Mutating a nanobody against Autophagy-related 8a

Target, Autophagy-related 8a (isoform A): MKFQYKEEHAFEKRRAEGDKIRRKYPDRVPVIVEKAPKARIGDLDKKKYLVPSDLTVGQFYFLIRKRIHLRPEDALFFFVNNVIPPTSATMGSLYQEHHEEDYFLYIAYSDENVYGMAKIN

Starting nanobody, numbered sequentially along the chain: EVQLVESGGGLVQPGGSLRLSCTTSTSISDLGVIGWYRQAPGKQRELVASIVWGRPPQYADSMKGRFTISRDNARNTVFLEMNNLTTEDTAVYYCNAQPLLASWDNIDYWGQGTQVTVSS

Predicted structure:
């Protein structure tokens, strides 16, 4: 998956920042959240977040929906390594399994259940 | 950005009670931590009580049984009920919050504080 954050920031700078924030806030996980290509959905105002390790993916869905002002009928899907994570997983377990070597977890969001798909209708 | 405004401080006699309020600019359901700290003259700021998301209220050992933290989600307000006060409780009391979705540049937000003075 493609992330603007990686294109805009060198690996060594990202790794240094991720290492520092993990040490400073060990009960939280650093995440990068970006809109998937071709998605027809609202923008987040920021890409970089710290969330509690024991927050569930389902609770994270709710916070993101609120942040981008989605209506109840609007679809939202998350992708981690091209897979939709289970809503019962914690952000901490998702981080342990999928964090990158810069110590960030990278999450894409979309209105479609397939990464990079544009709505046909 | 979370804005916090404390109120309810004042002068009280030993053995008395006070109720502090902290009004937040955001929904309390958006906060990972909200609570109270205090700082007495010449001392470091110390935790009094907090509510951590998904957990029951937590209290510093020295406040156990005398202080109660509670919330009114509809009014975006957190309370500290302080009973059986002693002169050792004299301090500035601060409200603190940490959002669930926090920027790592600033995870902690603080109010300006409210003075509590216990004196006969």
């Amino acid at each position: 998956m493609k992330f603007q954050y990686k294109e805009e920031h060198a690996f060594e700078k990202r790794r240094a920042e991720g290492d520092k924030i993990r040490r400073k806030y060990p009960d939280r996980v650093p995440v990068i959240v970006e809109k998937a290509p071709k998605a027809r959905i609202g923008d987040l105002d920021k890409k970089k977040y710290l969330v509690p390790s024991d927050l569930t993916v389902g609770q994270f869905y709710f916070l993101i929906r609120k942040r981008i002002h989605l209506r109840p009928e609007d679809a939202l899907f998350f992708f981690v390594n091209n897979v939709i994570p289970p809503t019962s997983a914690t952000m901490g377990s998702l981080y342990q399994e999928h964090h990158e070597e810069d110590y960030f977890l990278y999450i894409a969001y979309s209105d479609e259940n397939v990464y990079g798909m544009a709505k046909i209708n | 950005e979370v804005q916090l405004v404390e109120s309810g401080g004042g002068l009280v006699q030993p053995g008395g009670s006070l109720r502090l309020s902290c009004t937040t600019s955001t929904s309390i359901s958006d906060l990972g931590v909200i609570g109270w700290y205090r700082q007495a003259p010449g001392k470091q700021r110390e935790l009094v009580a907090s509510i951590v998301w998904g957990r029951p209220p937590q209290y510093a050992d020295s406040m156990k049984g005398r202080f109660t933290i509670s919330r009114d989600n509809a009014r975006n307000t957190v309370f500290l009920e302080m009973n059986n006060l002693t002169t050792e409780d004299t301090a500035v009391y601060y409200c603190n919050a940490q959002p669930l979705l926090a920027s790592w540049d600033n995870i902690d937000y603080w109010g300006q504080g409210t003075q509590v003075t216990v004196s006969s």

All structures and outcomes here were computed, with each mutation's effect inferred from a predicted complex rather than measured.

In the first round, with arginine in place of the binder's Leu101, affinity was predicted to drop sharply. This CDR3 leucine had nestled among the target's Tyr49, Phe60, Leu63 and Ile64, and the variant could not be reliably positioned on the target. A long, charged side chain probably fitted poorly in that hydrophobic pocket. The starting sequence remained the working design.

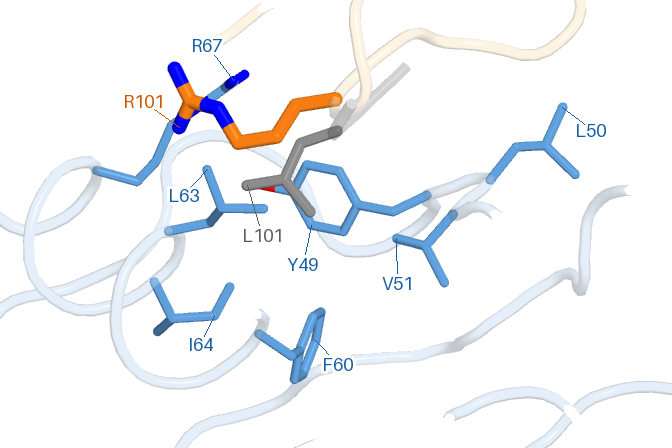
Arginine (orange) in place of Leu101 (gray), overlaid on the earlier pose, with target residues including Tyr49, Phe60, Leu63 and Ile64 in blue. Throughout, dashed lines are the polar contacts of just the one model drawn; a bond that most other predictions lack is treated as absent in the text.

The next variant had arginine in place of Ser29 and valine in place of Leu101, and its predicted affinity decreased. Position 29, in CDR1, made no lasting contact in either form. Valine met the target's Tyr49 and Arg67 but lost Phe60, Leu63 and Ile64. The shorter side chain may have underfilled the pocket, although the two mutations were not separated. Neither was kept.

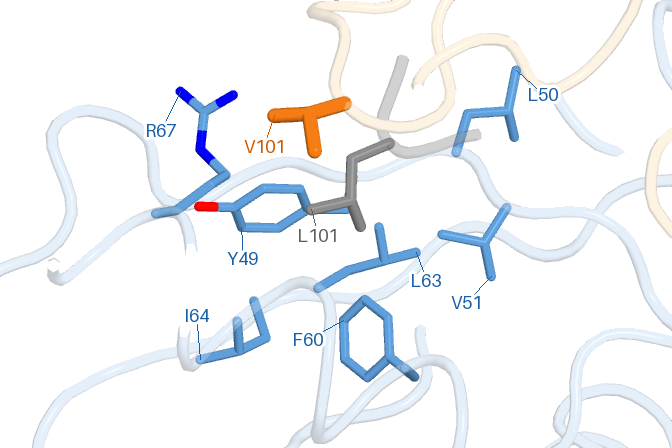
Valine in place of Leu101, with the target's Tyr49, Phe60, Leu63, Ile64 and Arg67.

Alanine in place of the binder's Ser27 seemed neutral for predicted binding. Neither residue engaged the target from this CDR1 position. Elsewhere, the binder's Ser103 gained a hydrogen bond to the target's Arg67, and its Trp104 a backbone hydrogen bond with the target's Lys48, without evident benefit. Serine stayed.

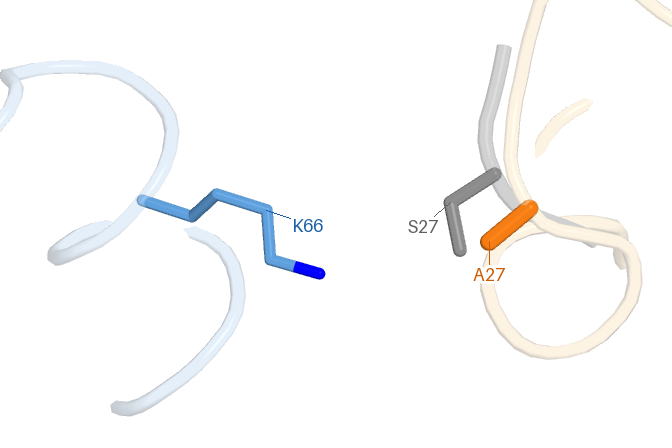
Alanine in place of Ser27, with the target's Lys66.

With isoleucine in place of Leu101, the binder underperformed the working design in the prediction. Isoleucine retained the target's Phe60 and Leu63, added Val51 and Arg67, and hydrogen-bonded to Arg67 through its backbone, but gave up Tyr49 and Ile64. The binder's Trp104 and Asp105 also shifted their contacts. Since isoleucine matches leucine in size and branches nearer the backbone, the pocket appeared to select for shape as well as hydrophobicity. Leucine was retained.

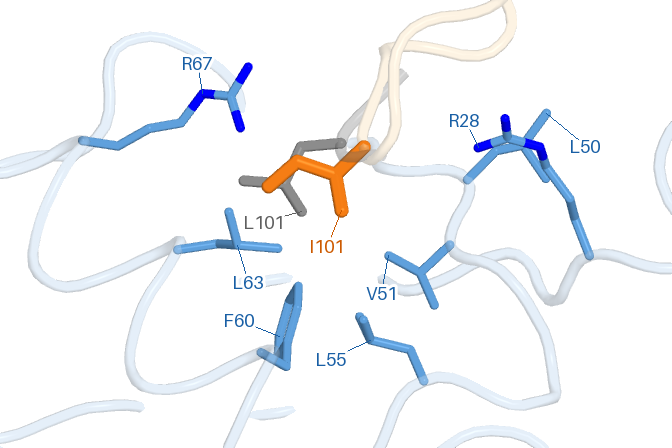
Isoleucine in place of Leu101, with the target's Val51, Phe60, Leu63 and Arg67.

With proline in place of the binder's Ile107, computed binding stayed level. Isoleucine had rested against the target's Tyr25 and Arg28, while proline kept only Tyr25. The binder's Trp104 reached the target's Ile32, and its Asp105 gained a salt bridge to the target's Lys48 but approached the like-charged Glu17. The Arg28 contact from this CDR3 position seemed dispensable, or was offset by those shifts. The mutation was not adopted.

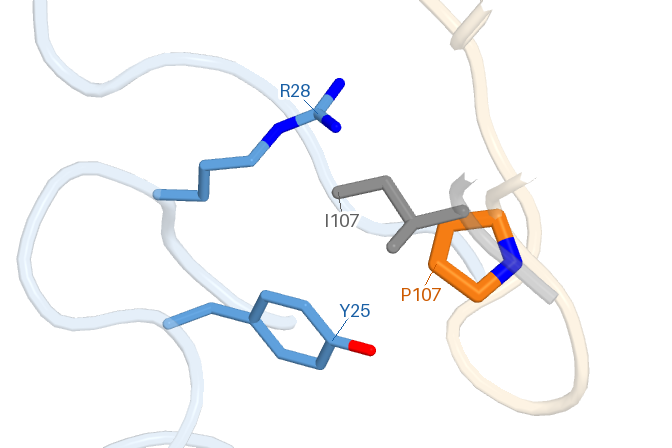
Proline in place of Ile107, with the target's Tyr25 and Arg28.

Given tyrosine in place of the binder's Ser27, affinity was expected to stay put. Even this large ring found no steady partner, though the backbone bond between the binder's Trp104 and the target's Lys48 appeared again. Position 27 seemed to lie outside the interface, and the working design was unchanged.

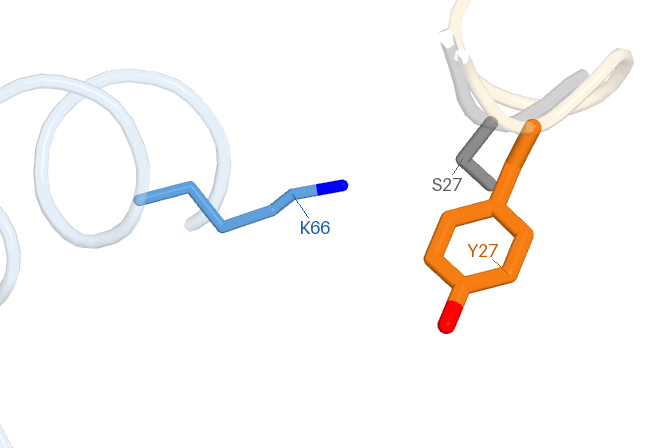
Tyrosine in place of Ser27, with the target's Lys66.

The variant with aspartate in place of the binder's Ser29 maintained its predicted affinity. Like serine, aspartate made no persistent contact, so the added negative charge apparently had nothing to pair with. It was not carried forward.

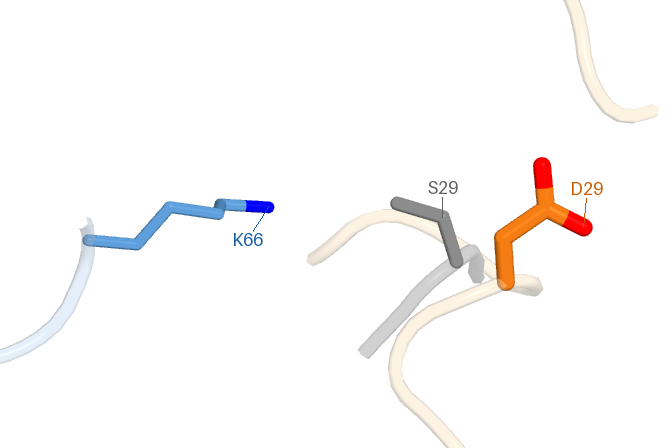
Aspartate in place of Ser29, with the target's Lys66.

Tyrosine in place of Ser29, together with tryptophan in place of Ala102, seemed to hurt predicted binding severely. The binder's Ala102 had formed a backbone-to-backbone hydrogen bond with Leu50, on a target strand, and the variant yielded no dependable binding arrangement. A bulky ring might have disrupted that close approach, but tyrosine's share could not be excluded. Both mutations were dropped.

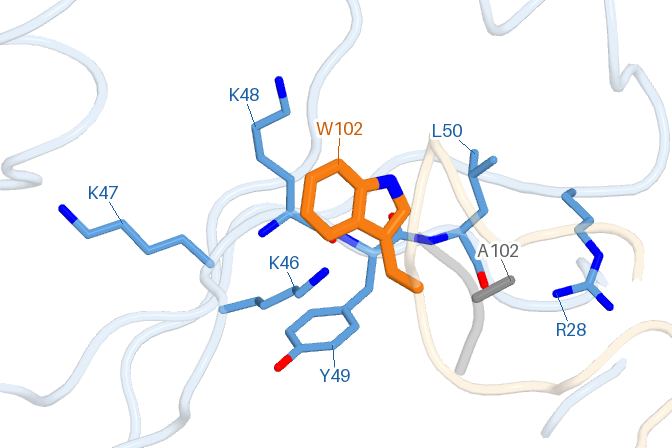
Tryptophan in place of Ala102, overlaid on the earlier pose, with the target's Lys48, Tyr49 and Leu50.

With tyrosine in place of the binder's Gly32, the nanobody was predicted to outperform the working design. This CDR1 glycine had only grazed the target's Arg28. Tyrosine lay against the target's Arg28 and Pro52 and hydrogen-bonded to Asp27, suggesting that the ring filled unused space while its polar tip found a partner. This variant became the working design.

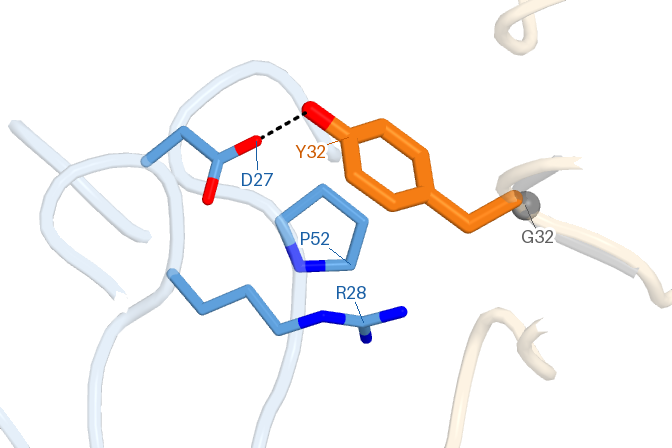
Tyrosine in place of Gly32, with the target's Asp27, Arg28 and Pro52.

With glutamine in place of Leu101 and phenylalanine in place of Ile107, computed binding fell steeply. The leucine had contacted the target's Tyr49, Phe60, Leu63, Ile64 and Arg67, and the isoleucine its Tyr25 and Arg28. The variant's placement was too uncertain to assign new contacts. A polar amide in the hydrophobic pocket was a plausible cause, though phenylalanine may have contributed. Neither was kept.

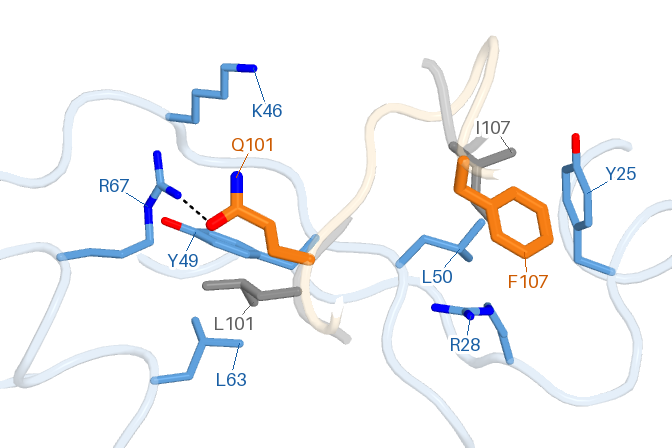
Glutamine in place of Leu101 and phenylalanine in place of Ile107, with the target's Tyr25, Arg28, Tyr49, Leu63 and Arg67.

Given leucine in place of the binder's Asp30 and valine in place of its Ile107, affinity was expected to increase. In CDR1, aspartate's salt bridge to the target's Lys66 gave way to leucine leaning on the same residue. Valine held the target's Tyr25 and let go of Arg28. An exposed salt bridge can be worth little, and lysine's hydrocarbon stem offers a nonpolar surface, which might explain the gain. Neither mutation could be credited alone, and both entered the working design.

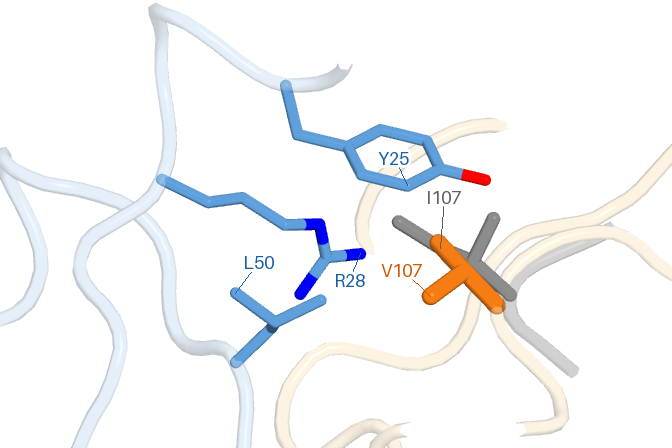
Valine in place of Ile107, with the target's Tyr25, Arg28 and Leu50.

The variant with tyrosine in place of the binder's Arg55 and serine in place of its Leu101 showed a large decrease in predicted affinity. Arg55, in CDR2, had formed a salt bridge with the target's Asp54, and Leu101 had occupied the pocket by the target's Tyr49, Leu63 and Ile64. No trustworthy complex emerged. Losing the charge pair, leaving the pocket underfilled, or both could have been responsible. The pair was discarded.

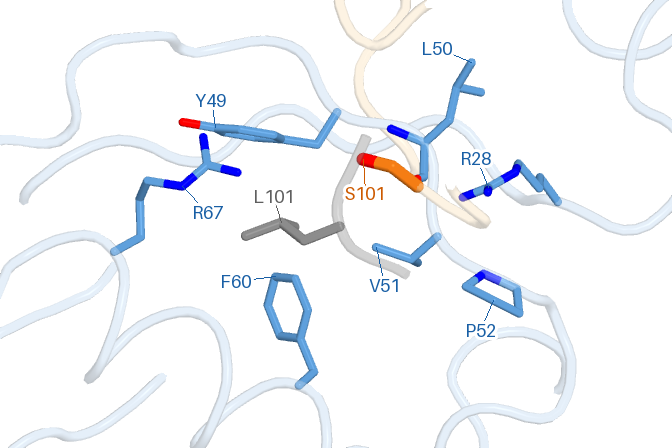
Serine in place of Leu101, overlaid on the earlier pose, with the target's Tyr49, Val51, Phe60 and Arg67.

Glutamate in place of the binder's Asp105 looked neutral for computed binding. The CDR3 aspartate had a salt bridge with the target's Lys46, whereas the longer glutamate merely brushed Lys46 and Lys48. That bridge therefore seemed to contribute little. Aspartate remained.

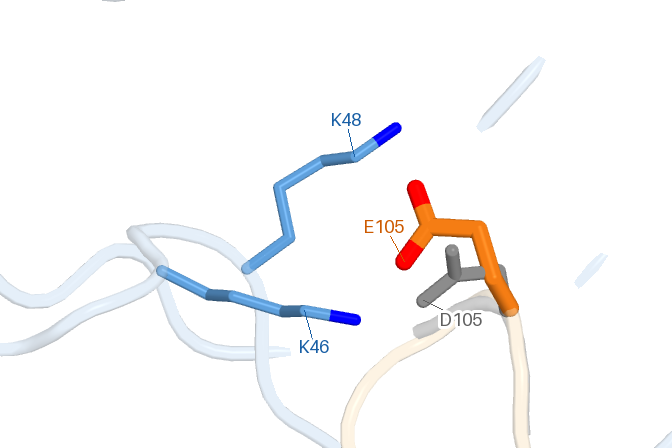
Glutamate in place of Asp105, with the target's Lys46 and Lys48.

With glycine in place of the binder's Tyr32 and alanine in place of its Pro99, the prediction fell far short of the working design. Reverting to glycine removed the contacts with the target's Asp27 and Pro52 and left only a glancing one with Arg28. Alanine preserved proline's backbone hydrogen bond to that arginine. The loss fitted tyrosine's earlier benefit, although added flexibility in CDR3 may also have mattered. Neither mutation was retained.

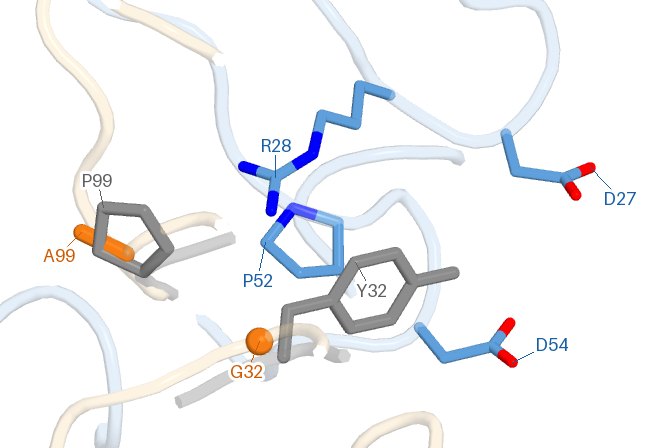
Glycine in place of Tyr32 and alanine in place of Pro99, with the target's Asp27, Arg28 and Pro52.

With phenylalanine in place of the binder's Tyr32, predicted binding fell. Removing just the hydroxyl cost the hydrogen bond to the target's Asp27, and the ring no longer held steadily against any target residue. The binder's Gln98 lost its bond to the target's Arg28, while its Trp53 moved from the target's Asp54 and Leu55 toward Phe62. The hydroxyl probably anchored the ring and its surroundings, so a ring alone was insufficient. Tyrosine stayed.

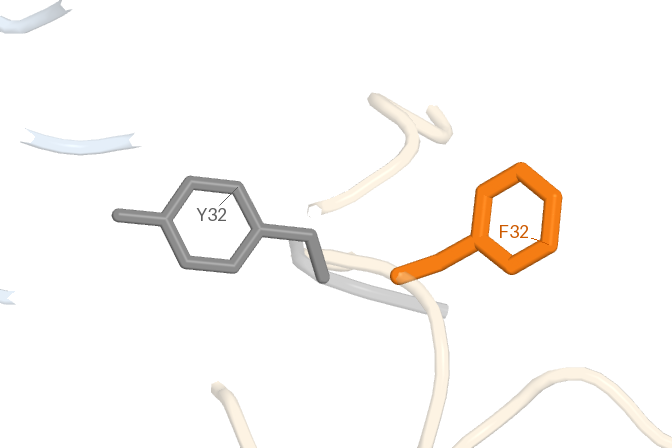
Phenylalanine in place of Tyr32, with the earlier binder overlaid on the new pose and no target residue near enough to draw.

Given phenylalanine in place of Leu100 and asparagine in place of Leu101, affinity was expected to decrease greatly. Phenylalanine kept the backbone hydrogen bond to the target's Arg28 but traded Pro52 for Leu55 and Leu63. Asparagine touched the target's Tyr49 and bonded to the Leu50 backbone, abandoning Leu63, Ile64 and Arg67. The binder's Tyr32 also left the target's Asp27 and Arg28 for Asp54. The result fitted the pocket's apparent preference for leucine, but did not isolate it. Both mutations were dropped.

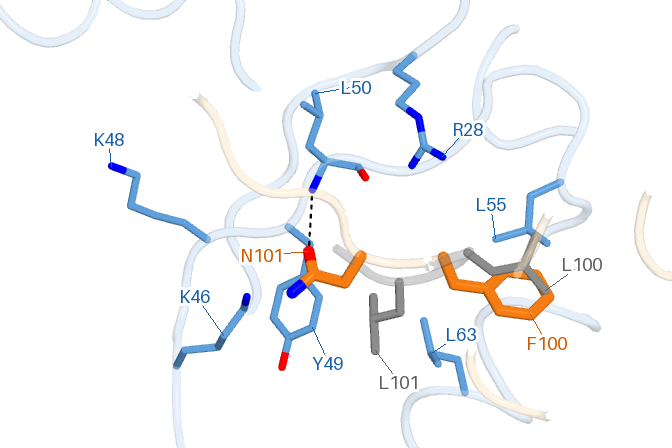
Phenylalanine in place of Leu100 and asparagine in place of Leu101, with the target's Arg28, Tyr49, Leu50, Leu55 and Leu63.

The variant with isoleucine in place of the binder's Trp104 increased in predicted affinity. The CDR3 tryptophan had occupied a second pocket, formed by the target's Glu17, Ile21, Pro30, Lys48, Leu50 and Phe104, and had hydrogen-bonded to Glu17. Isoleucine lost Glu17 and Leu50, gained Tyr49, and kept the rest, including the backbone bond with Lys48. The binder's Val107 picked up the target's Leu50, while its Asp105 drew near the like-charged Glu17. A smaller hydrophobic side chain may have let the loop settle better, though the contacts did not clearly explain the gain. This became the working design.

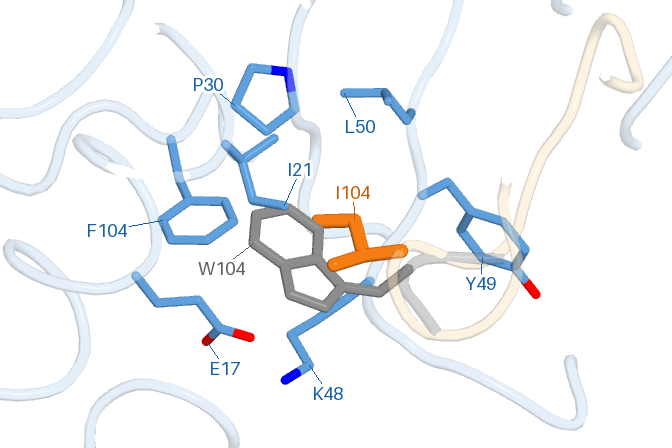
Isoleucine in place of Trp104, with the target's Glu17, Ile21, Pro30, Lys48, Tyr49, Leu50 and Phe104.

Arginine in place of the binder's Pro99 seemed to leave predicted binding unchanged. The backbone hydrogen bond to the target's Arg28 survived, but the new positive charge sat near the target's Arg67. Among other shifts, the target's Asp27 lost the binder's Tyr32 and gained a salt bridge with the binder's Arg55. These changes may have balanced out, and proline was kept.

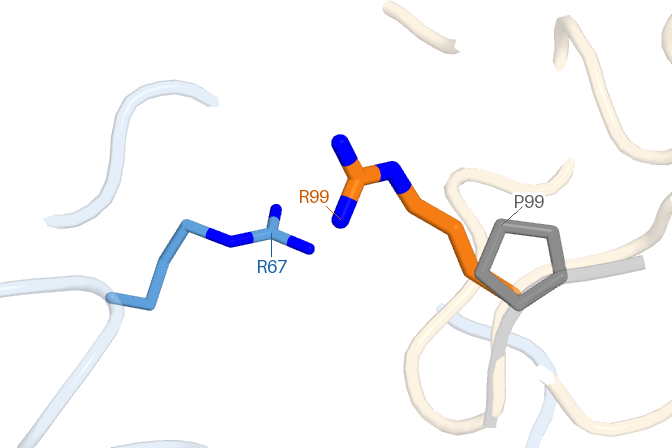
Arginine in place of Pro99, with the target's Arg67.

The best design overall carried leucine in place of Asp30, tyrosine in place of Gly32, isoleucine in place of Trp104 and valine in place of Ile107. It was predicted to bind far better than the start, through a confidently modelled interface.

Final nanobody: EVQLVESGGGLVQPGGSLRLSCTTSTSISLLYVIGWYRQAPGKQRELVASIVWGRPPQYADSMKGRFTISRDNARNTVFLEMNNLTTEDTAVYYCNAQPLLASIDNVDYWGQGTQVTVSS

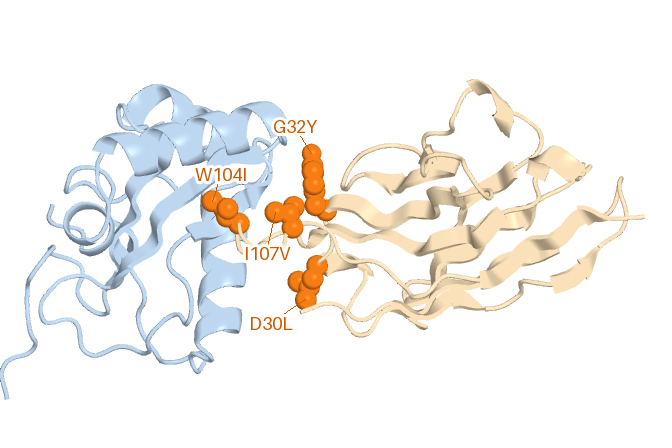
The final complex, with the target in pale blue, the binder in pale orange and the side chains that differ from the start as orange spheres.

For this target, the predictions favored a CDR3 that filled two hydrophobic pockets. Leucine at binder position 101 suited the one lined by the target's Tyr49, Phe60, Leu63 and Ile64, and isoleucine was preferred to tryptophan at 104, beside the target's Ile21, Pro30 and Phe104. Backbone hydrogen bonds tied binder positions 99 and 100 to the target's Arg28, 102 to its Leu50 and 104 to its Lys48. Binder position 32 called for tyrosine, with its hydroxyl reaching the target's Asp27.

Around that core, the favored design kept Trp53 against the target's Asp54, Leu55 and Gln59, and Arg55 paired with Asp54, though neither was tested alone. Its Leu30 and Val107, by the target's Lys66 and Tyr25 respectively, helped as a pair. Binder positions 27 and 29 offered no gain, and 99 and 105 each tolerated a substitution. The predictions argued against charged, polar, shorter or differently branched residues at binder position 101, against removing the Tyr32 hydroxyl and, more tentatively, against bulk at 102.